Side-chain recognition between a nanobody and a DinB-like protein

The target is a DinB-like domain-containing protein from Deinococcus: MNSVTRPQSGDYPPFYARYVNLAPEDDVVGAMLAQAPITRAAILSFAERPDFRYAPDKWSVKGVMGHMADTERVFGFRALWFARADPSPLPGFEQDGWMAASDFEAQPLEALLAGFEAARTSNLHLLRQLAPEAWERRGQASGHDFTVRAYAHLLLGHERAHLQILAERYT

The starting binder is a nanobody, numbered sequentially rather than by an antibody scheme: QVQLQESGGGLVQPGGSLRLSCAASGFIDDIVLQRWYRQAPGEEREFVAFIFVGFPWTNYADSVKGRFTISRDNGKNTLYLQMNSLKPEDTAVYFCVAQSPGKSRSWGQGTQVTVSS

Structure prediction before any mutation:
């Protein structure tokens, strides 16, 4: 197939390039499968201090993991919505408000990780079943246009962005 | 327990290069993440670079990006930091760190790098 397998300029708003660039693989589904054991080992290496925050106004390790799980669900839902060619626009979500309303701190880190893994598994099943033309379908979320292909890369890139923050800031 | 031993520090002129090493021994098979930190006198400890073990995923603090390269020889269980184009503000004690699932972090004792004319 001579089709482009990565999101192109115009397939996502420029602000999201920071996540798309962290998922450079042409085979994003294969990359997500390969990422899974790395993410699990990485998250569990922070389990000694699951309540740690690197500054008072920053999320704990549990908070980051819970946010990753929430975002996996939201981005997966957007990918589904657009893949089904639903013309209705989807809202944004306010991540600090969602964090404040969450019960993440009451959960074991391992349970939050399992929730992310379950959501990732569901998203992988969706993506593997899509016909080639579904990957190019577009929709609106948070006032911006995206392709399904862009959201597949955003799933992986968002995961990687947060693992980088953990590795850099959560000493 | 994982034991970490840094080496390769020293005195160097601005613009010079050094290569730091961090040899890991003990229960090392499940190390998943290694990092370099540095601490200048009177300053807080600062992130320098990380590498995931067995996967070439690395990143750097903005202050060192393009000048420093983190790498690991998995056969020797040795972490490296190649430091090029050194500046006086790179003067610090450099520490390596190892992380494993379900274990306390292991820190080296540090190695001094001094960049001065």
């Amino acid at each position: 197939m001579n089709s482009v397998t990565r999101p192109q300029s115009g397939d996502y708003p420029p602000f999201y390039a920071r996540y798309v660039n962290l998922a450079p693989e042409d085979d994003v589904v294969g990359a997500m499968l390969a990422q899974a054991p790395i993410t699990r080992a990485a998250i569990l290496s922070f389990a000694e201090r699951p309540d740690f925050r690197y500054a008072p106004d920053k999320w704990s390790v549990k908070g980051v993991m819970g946010h990753m799980a929430d975002t996996e669900r939201v981005f997966g839902f957007r990918a589904l919505w657009f893949a089904r060619a639903d013309p209705s626009p989807l809202p944004g979500f306010e991540q600090d408000g969602w964090m404040a309303a969450s019960d993440f701190e009451a959960q074991p880190l391992e349970a939050l990780l399992a929730g992310f893994e379950a959501a990732r598994t569901s998203n992988l099943h969706l993506l593997r079943q899509l016909a080639p033309e579904a990957w190019e379908r577009r929709g609106q979320a948070s006032g911006h246009d995206f392709t399904v292909r862009a959201y597949a890369h955003l799933l992986l890139g968002h995961e990687r962005a947060h693992l980088q923050i953990l590795a850099e800031r959560y000493t | 327990q994982v034991q970490l031993q840094e080496s390769g520090g020293g005195l160097v002129q601005p613009g010079g290069s050094l290569r730091l090493s961090c040899a890991a021994s003990g229960f090392i098979d499940d190390i998943v993440l290694q990092r370099w930190y540095r601490q200048a006198p009177g300053e807080e400890r600062e992130f320098v670079a990380f590498i995931f073990v067995g996967f070439p995923w690395t990143n750097y603090a903005d202050s060192v990006k393009g000048r420093f390269t983190i790498s690991r020889d998995n056969g020797k269980n040795t972490l490296y930091l190649q430091m090029n184009s050194l500046k006086p503000e790179d003067t610090a004690v450099y520490f390596c760190v190892a992380q494993s699932p379900g274990k306390s972090r292991s820190w080296g004792q540090g190695t001094q790098v001094t960049v001065s004319s």

The site is largely helical and spans two stretches of the target, around I38 to R49 and R160 to T171. The binder's CDR3 lies mainly along the first, CDR1 and CDR2 bridge the two, and framework residues meet the second. All structures and effects described here come from computational prediction, not measurement. Each variant is made from the template, the best design so far, and mutations always refer to the binder.

Given G102Y, the variant is expected to surpass the starting design in binding. Glycine offers only a backbone hydrogen bond to target L44. Tyrosine keeps that bond, packs against target L44 and A47, and hydrogen-bonds to target E110. A ring with a polar tip appears well suited to a nonpolar patch bordered by a carboxylate. This variant becomes the template.

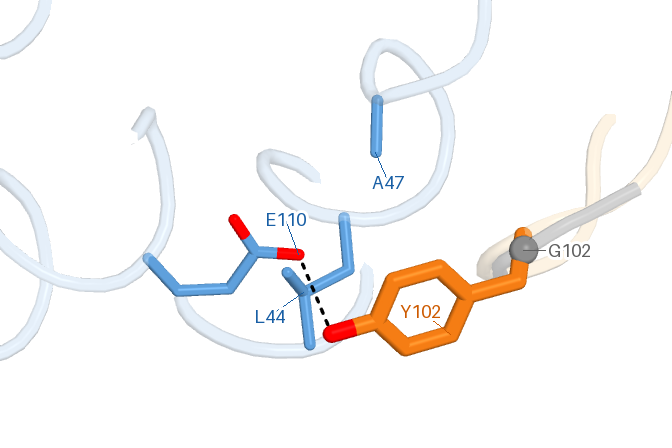
G102Y beside target L44, A47 and E110, with the old side chain gray, the new one orange and target residues blue. These views use one predicted model apiece and draw its polar contacts as dashes; the text goes by what most predictions agree on, which may be fewer bonds.

For F55L with R105D, the computed effect on binding is flat. Leucine rests on target I38 as phenylalanine does. Aspartate exchanges the arginine's packing and its hydrogen bonds to the backbone of target Y170 and T171 for a salt bridge with target R49, while binder W57 loses contact with target Q164. Gains and losses may cancel, and the template stays.

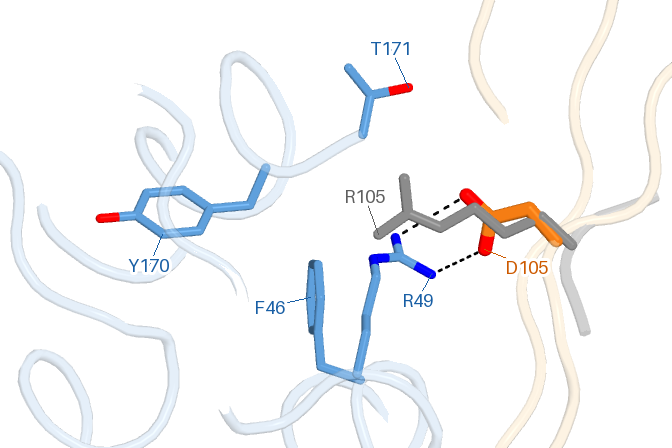
R105D with target F46, R49, Y170 and T171.

Swapping in F55S and S104R is predicted to make a stronger binder. Serine largely gives up the contact with target I38. At position 104, where the template's serine only grazes target E48, arginine packs against it and forms a salt bridge. Charge pairing is a plausible source of the gain, although the two effects cannot be separated. Both mutations enter the template.

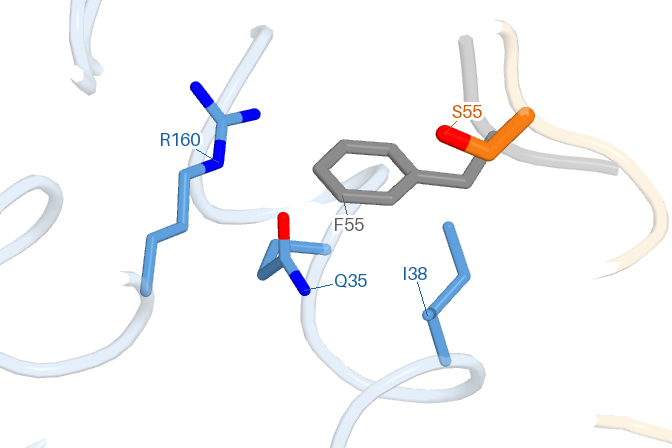
F55S with target Q35, I38 and R160.

After P101G and Y102R, modelled binding deteriorates sharply. In the template, the proline lies against target A41 and L44, and the tyrosine against L44, A47 and E110. The variant has no reliable pose, so its contacts cannot be read. Glycine may loosen the loop as well as remove packing, but this pair alone cannot establish the cause. Neither mutation is kept.

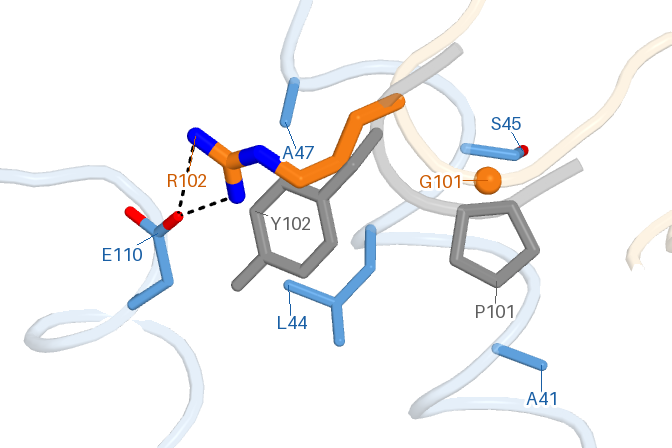
P101G and Y102R with target A41, L44, S45, A47 and E110.

With V32T and S100D, the variant is expected to fall far short of the template, and again it cannot be placed with confidence. Threonine puts a hydroxyl where valine packs on target A41, and aspartate puts a charge where serine skims target L44 and S45. Either could be costly to shield from water. The pair is discarded.

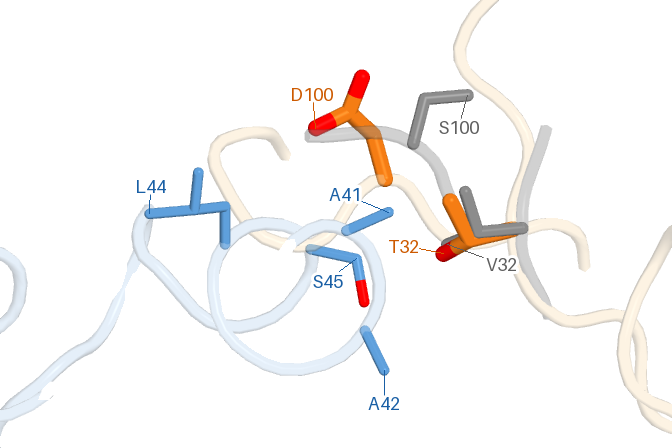
V32T and S100D, laid onto the earlier design's pose, with target A41, A42, L44 and S45.

Q99N with S100A gives a positive computed result for binding. The shorter amide keeps a hydrogen bond to target S45 and packs against it, giving up the bond to its backbone and the contact with target F46. Alanine, like serine, makes little contact. Elsewhere, binder Y37 gains hydrogen bonds to the backbone of target A167 and E168, while binder R105 loses one to target Y170. The benefit may come from a subtle reseating of the interface. Both mutations join the template.

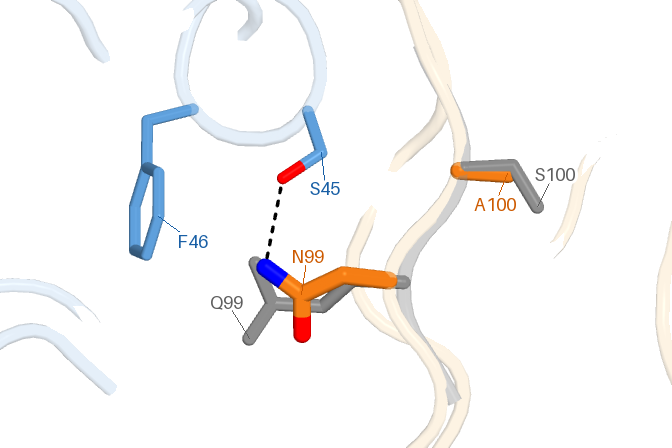
Q99N and S100A with target S45 and F46.

Introducing F50R is predicted to leave a much weaker binder. Phenylalanine covers target Q164, A167 and E168, whereas arginine reaches only A167 and forms no salt bridge with E168. Binder F52 and Y102 also lose some packing. A broad ring seems to fit this helix face better than a flexible, charged chain, and F50 is retained.

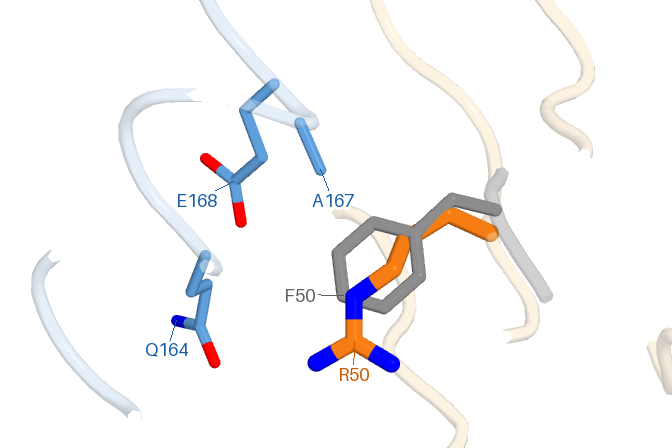
F50R with target Q164, A167 and E168.

Predicted binding after A100Q remains comparable. Glutamine, like alanine, only brushes target L44 and S45, so its added length and amide apparently find no partner. Binder R105 is no longer close to the like charge of target R49, without evident benefit. The template is unchanged.

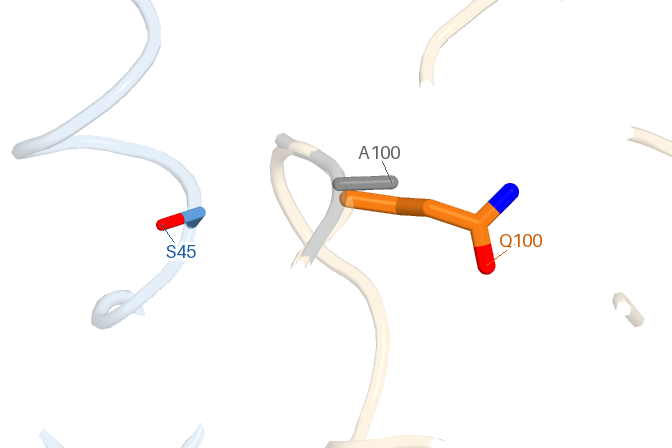
A100Q beside target S45.

Given L33W, the variant is expected to bind far less well than the template. Leucine packs on target A167. Tryptophan keeps that contact, adds target A42 and F46, and hydrogen-bonds to target S45. Its neighbors lose out, however: binder N99 no longer bonds to S45, binder F50 leaves target E168, and binder F52 leaves A167. The bulky indole probably makes its contacts by crowding an already fitted interface. Leucine stays.

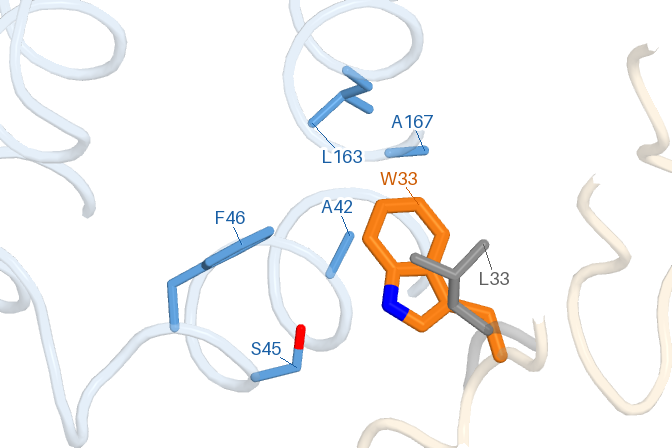
L33W with target A42, S45, F46, L163 and A167.

The computed outcome of A100F with P101N is strongly negative for binding. Phenylalanine makes scarcely more contact than alanine, and asparagine lacks the proline's packing on target A41 and L44. Binder N99 shifts its hydrogen bond to the backbone of target S45, and binder V32 and W57 gain some packing. Both variants that replace P101 fare badly, which suggests that its compact, rigid ring matters, though each carries a second mutation. The pair is set aside.

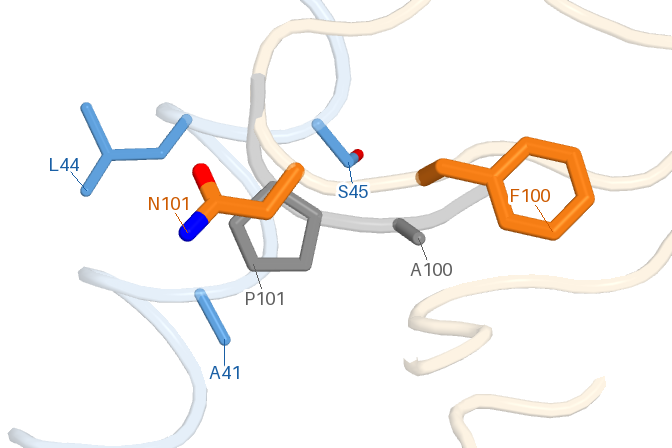
A100F and P101N with target A41, L44 and S45.

Swapping in K103R and R105F should, by prediction, leave an equally good binder. Either basic residue at 103 stays at the fringe of target S45 and E48. Phenylalanine at 105 packs on target F46 and T171 and removes a positive charge near target R49, but forfeits hydrogen bonds to the backbone of S45 and T171. Binder R104 also loses its salt bridge. The exchange appears balanced, and the template stands.

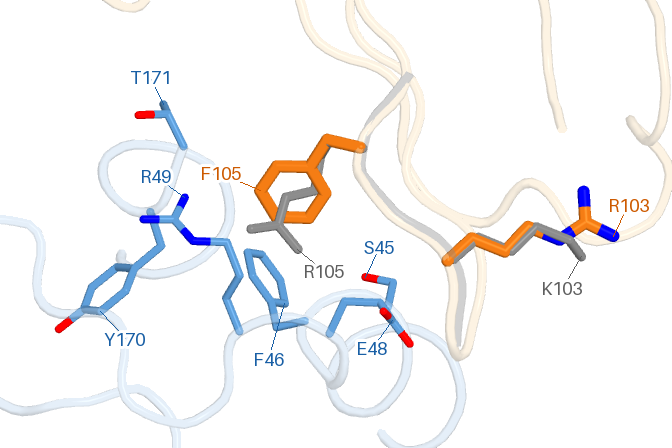
K103R and R105F with target S45, F46, E48, R49, Y170 and T171.

Modelled binding after F50M and R105K falls steeply. Methionine keeps the ring's contacts with target Q164 and A167 but misses E168. Lysine packs on target F46 and T171 without the arginine's hydrogen bonds, and binder W107 loses touch with T171. Since position 105 tolerates more drastic changes in other variants and F50R alone is damaging, loss of the ring is the likelier cause. Neither mutation is carried forward.

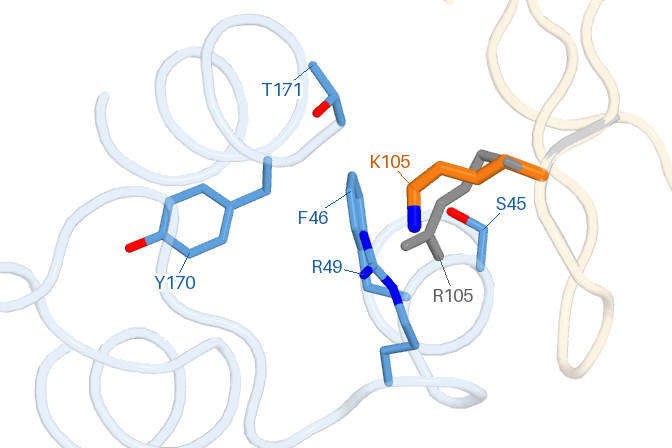
R105K with target S45, F46, R49, Y170 and T171.

With W57Y and R105Y, expected binding lies far below the template's. Tryptophan packs on target R160 and L163. Tyrosine at 57 keeps R160 and adds hydrogen bonds to its backbone and to target Q164, but leaves L163. Tyrosine at 105 holds only target T171. Binder F52 moves from target A167 to L163, and binder R104 loses its salt bridge. New polar bonds may not repay the lost nonpolar cover, although either mutation could be responsible. Both are dropped.

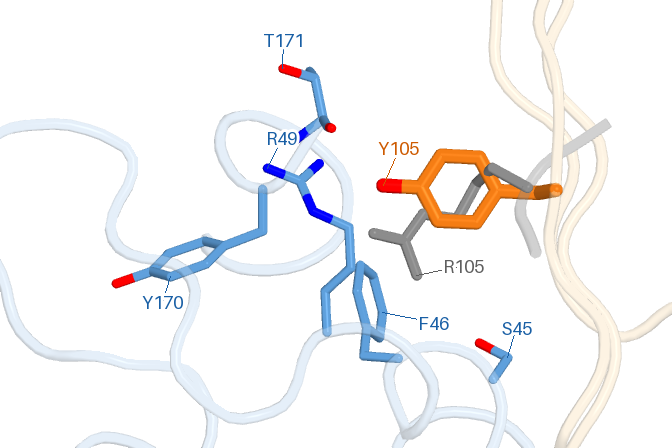
R105Y with target S45, F46, R49, Y170 and T171.

Y102R with R104M is computed to be neutral for binding. Arginine at 102 preserves the backbone bond to target L44 and trades the ring's packing for a salt bridge with target E110, while binder P101 loses contact with L44. Methionine gives up the salt bridge to target E48 but packs on E48 and R49. Arginine at 102 is thus tolerable here, which points toward P101G in the earlier loss. The template remains.

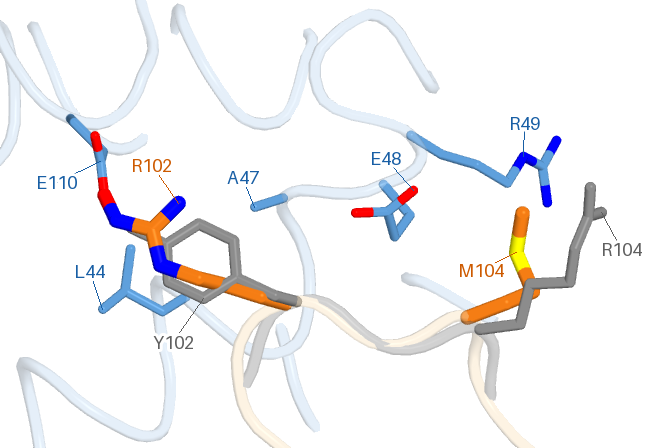
Y102R and R104M with target L44, A47, E48, R49 and E110.

Introducing F52V and R105Y is predicted to weaken the binder greatly. Phenylalanine at 52 bridges target I38, A42 and A167, whereas valine hardly reaches I38. Tyrosine at 105 packs on target T171 without the arginine's hydrogen bonds. A gap between the target helices is a plausible explanation, but R105Y appears only in much weaker variants and may contribute. Neither is adopted.

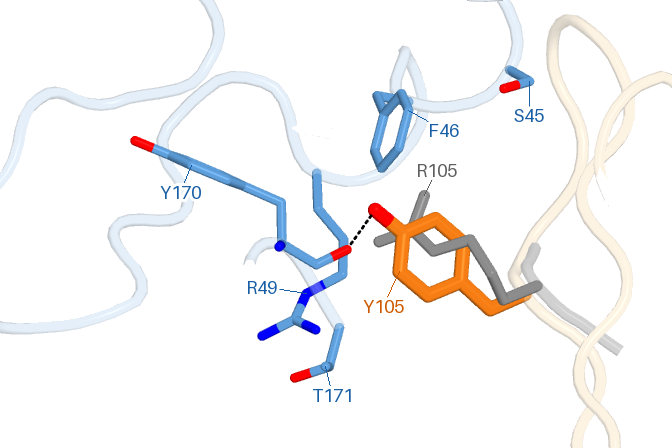
R105Y with target S45, F46, R49, Y170 and T171.

The best design carries F55S, Q99N, S100A, G102Y and S104R, has a confidently modelled interface, and is predicted to bind far better than the start: QVQLQESGGGLVQPGGSLRLSCAASGFIDDIVLQRWYRQAPGEEREFVAFIFVGSPWTNYADSVKGRFTISRDNGKNTLYLQMNSLKPEDTAVYFCVANAPYKRRSWGQGTQVTVSS

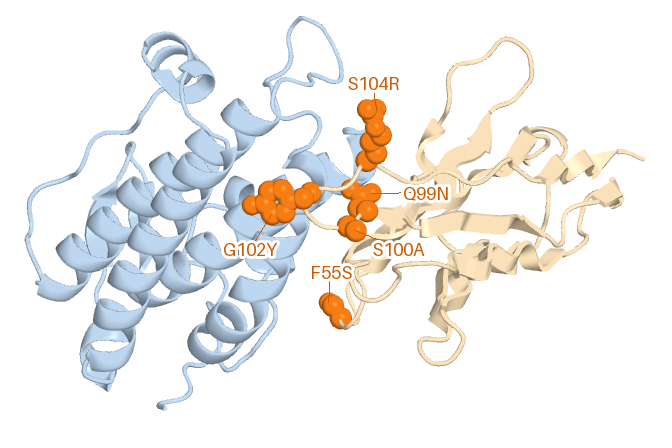
The final complex, with the target pale blue, the binder pale orange and side chains that differ from the start as orange spheres.

For this target, the predictions favor a nonpolar core with polar partners at its edge. Binder F50 covers target Q164, A167 and E168, with leucine rather than tryptophan nearby at 33. Large aromatics at binder 52 and 57, and compact V32 and P101 against target A41, also seem worth keeping, though that evidence comes from paired mutations.

At the edge, the predictions favor tyrosine at binder 102, spanning target L44, A47 and E110, with arginine a possible alternative. The best design also sets binder N99 against target S45 and binder R104 against target E48, although that salt bridge appears dispensable. Binder positions 55, 100, 103 and 105 accept some variation. The changes to avoid are those that shrink the core aromatics, crowd position 33, replace the proline, or add polarity at 32 and 100 together.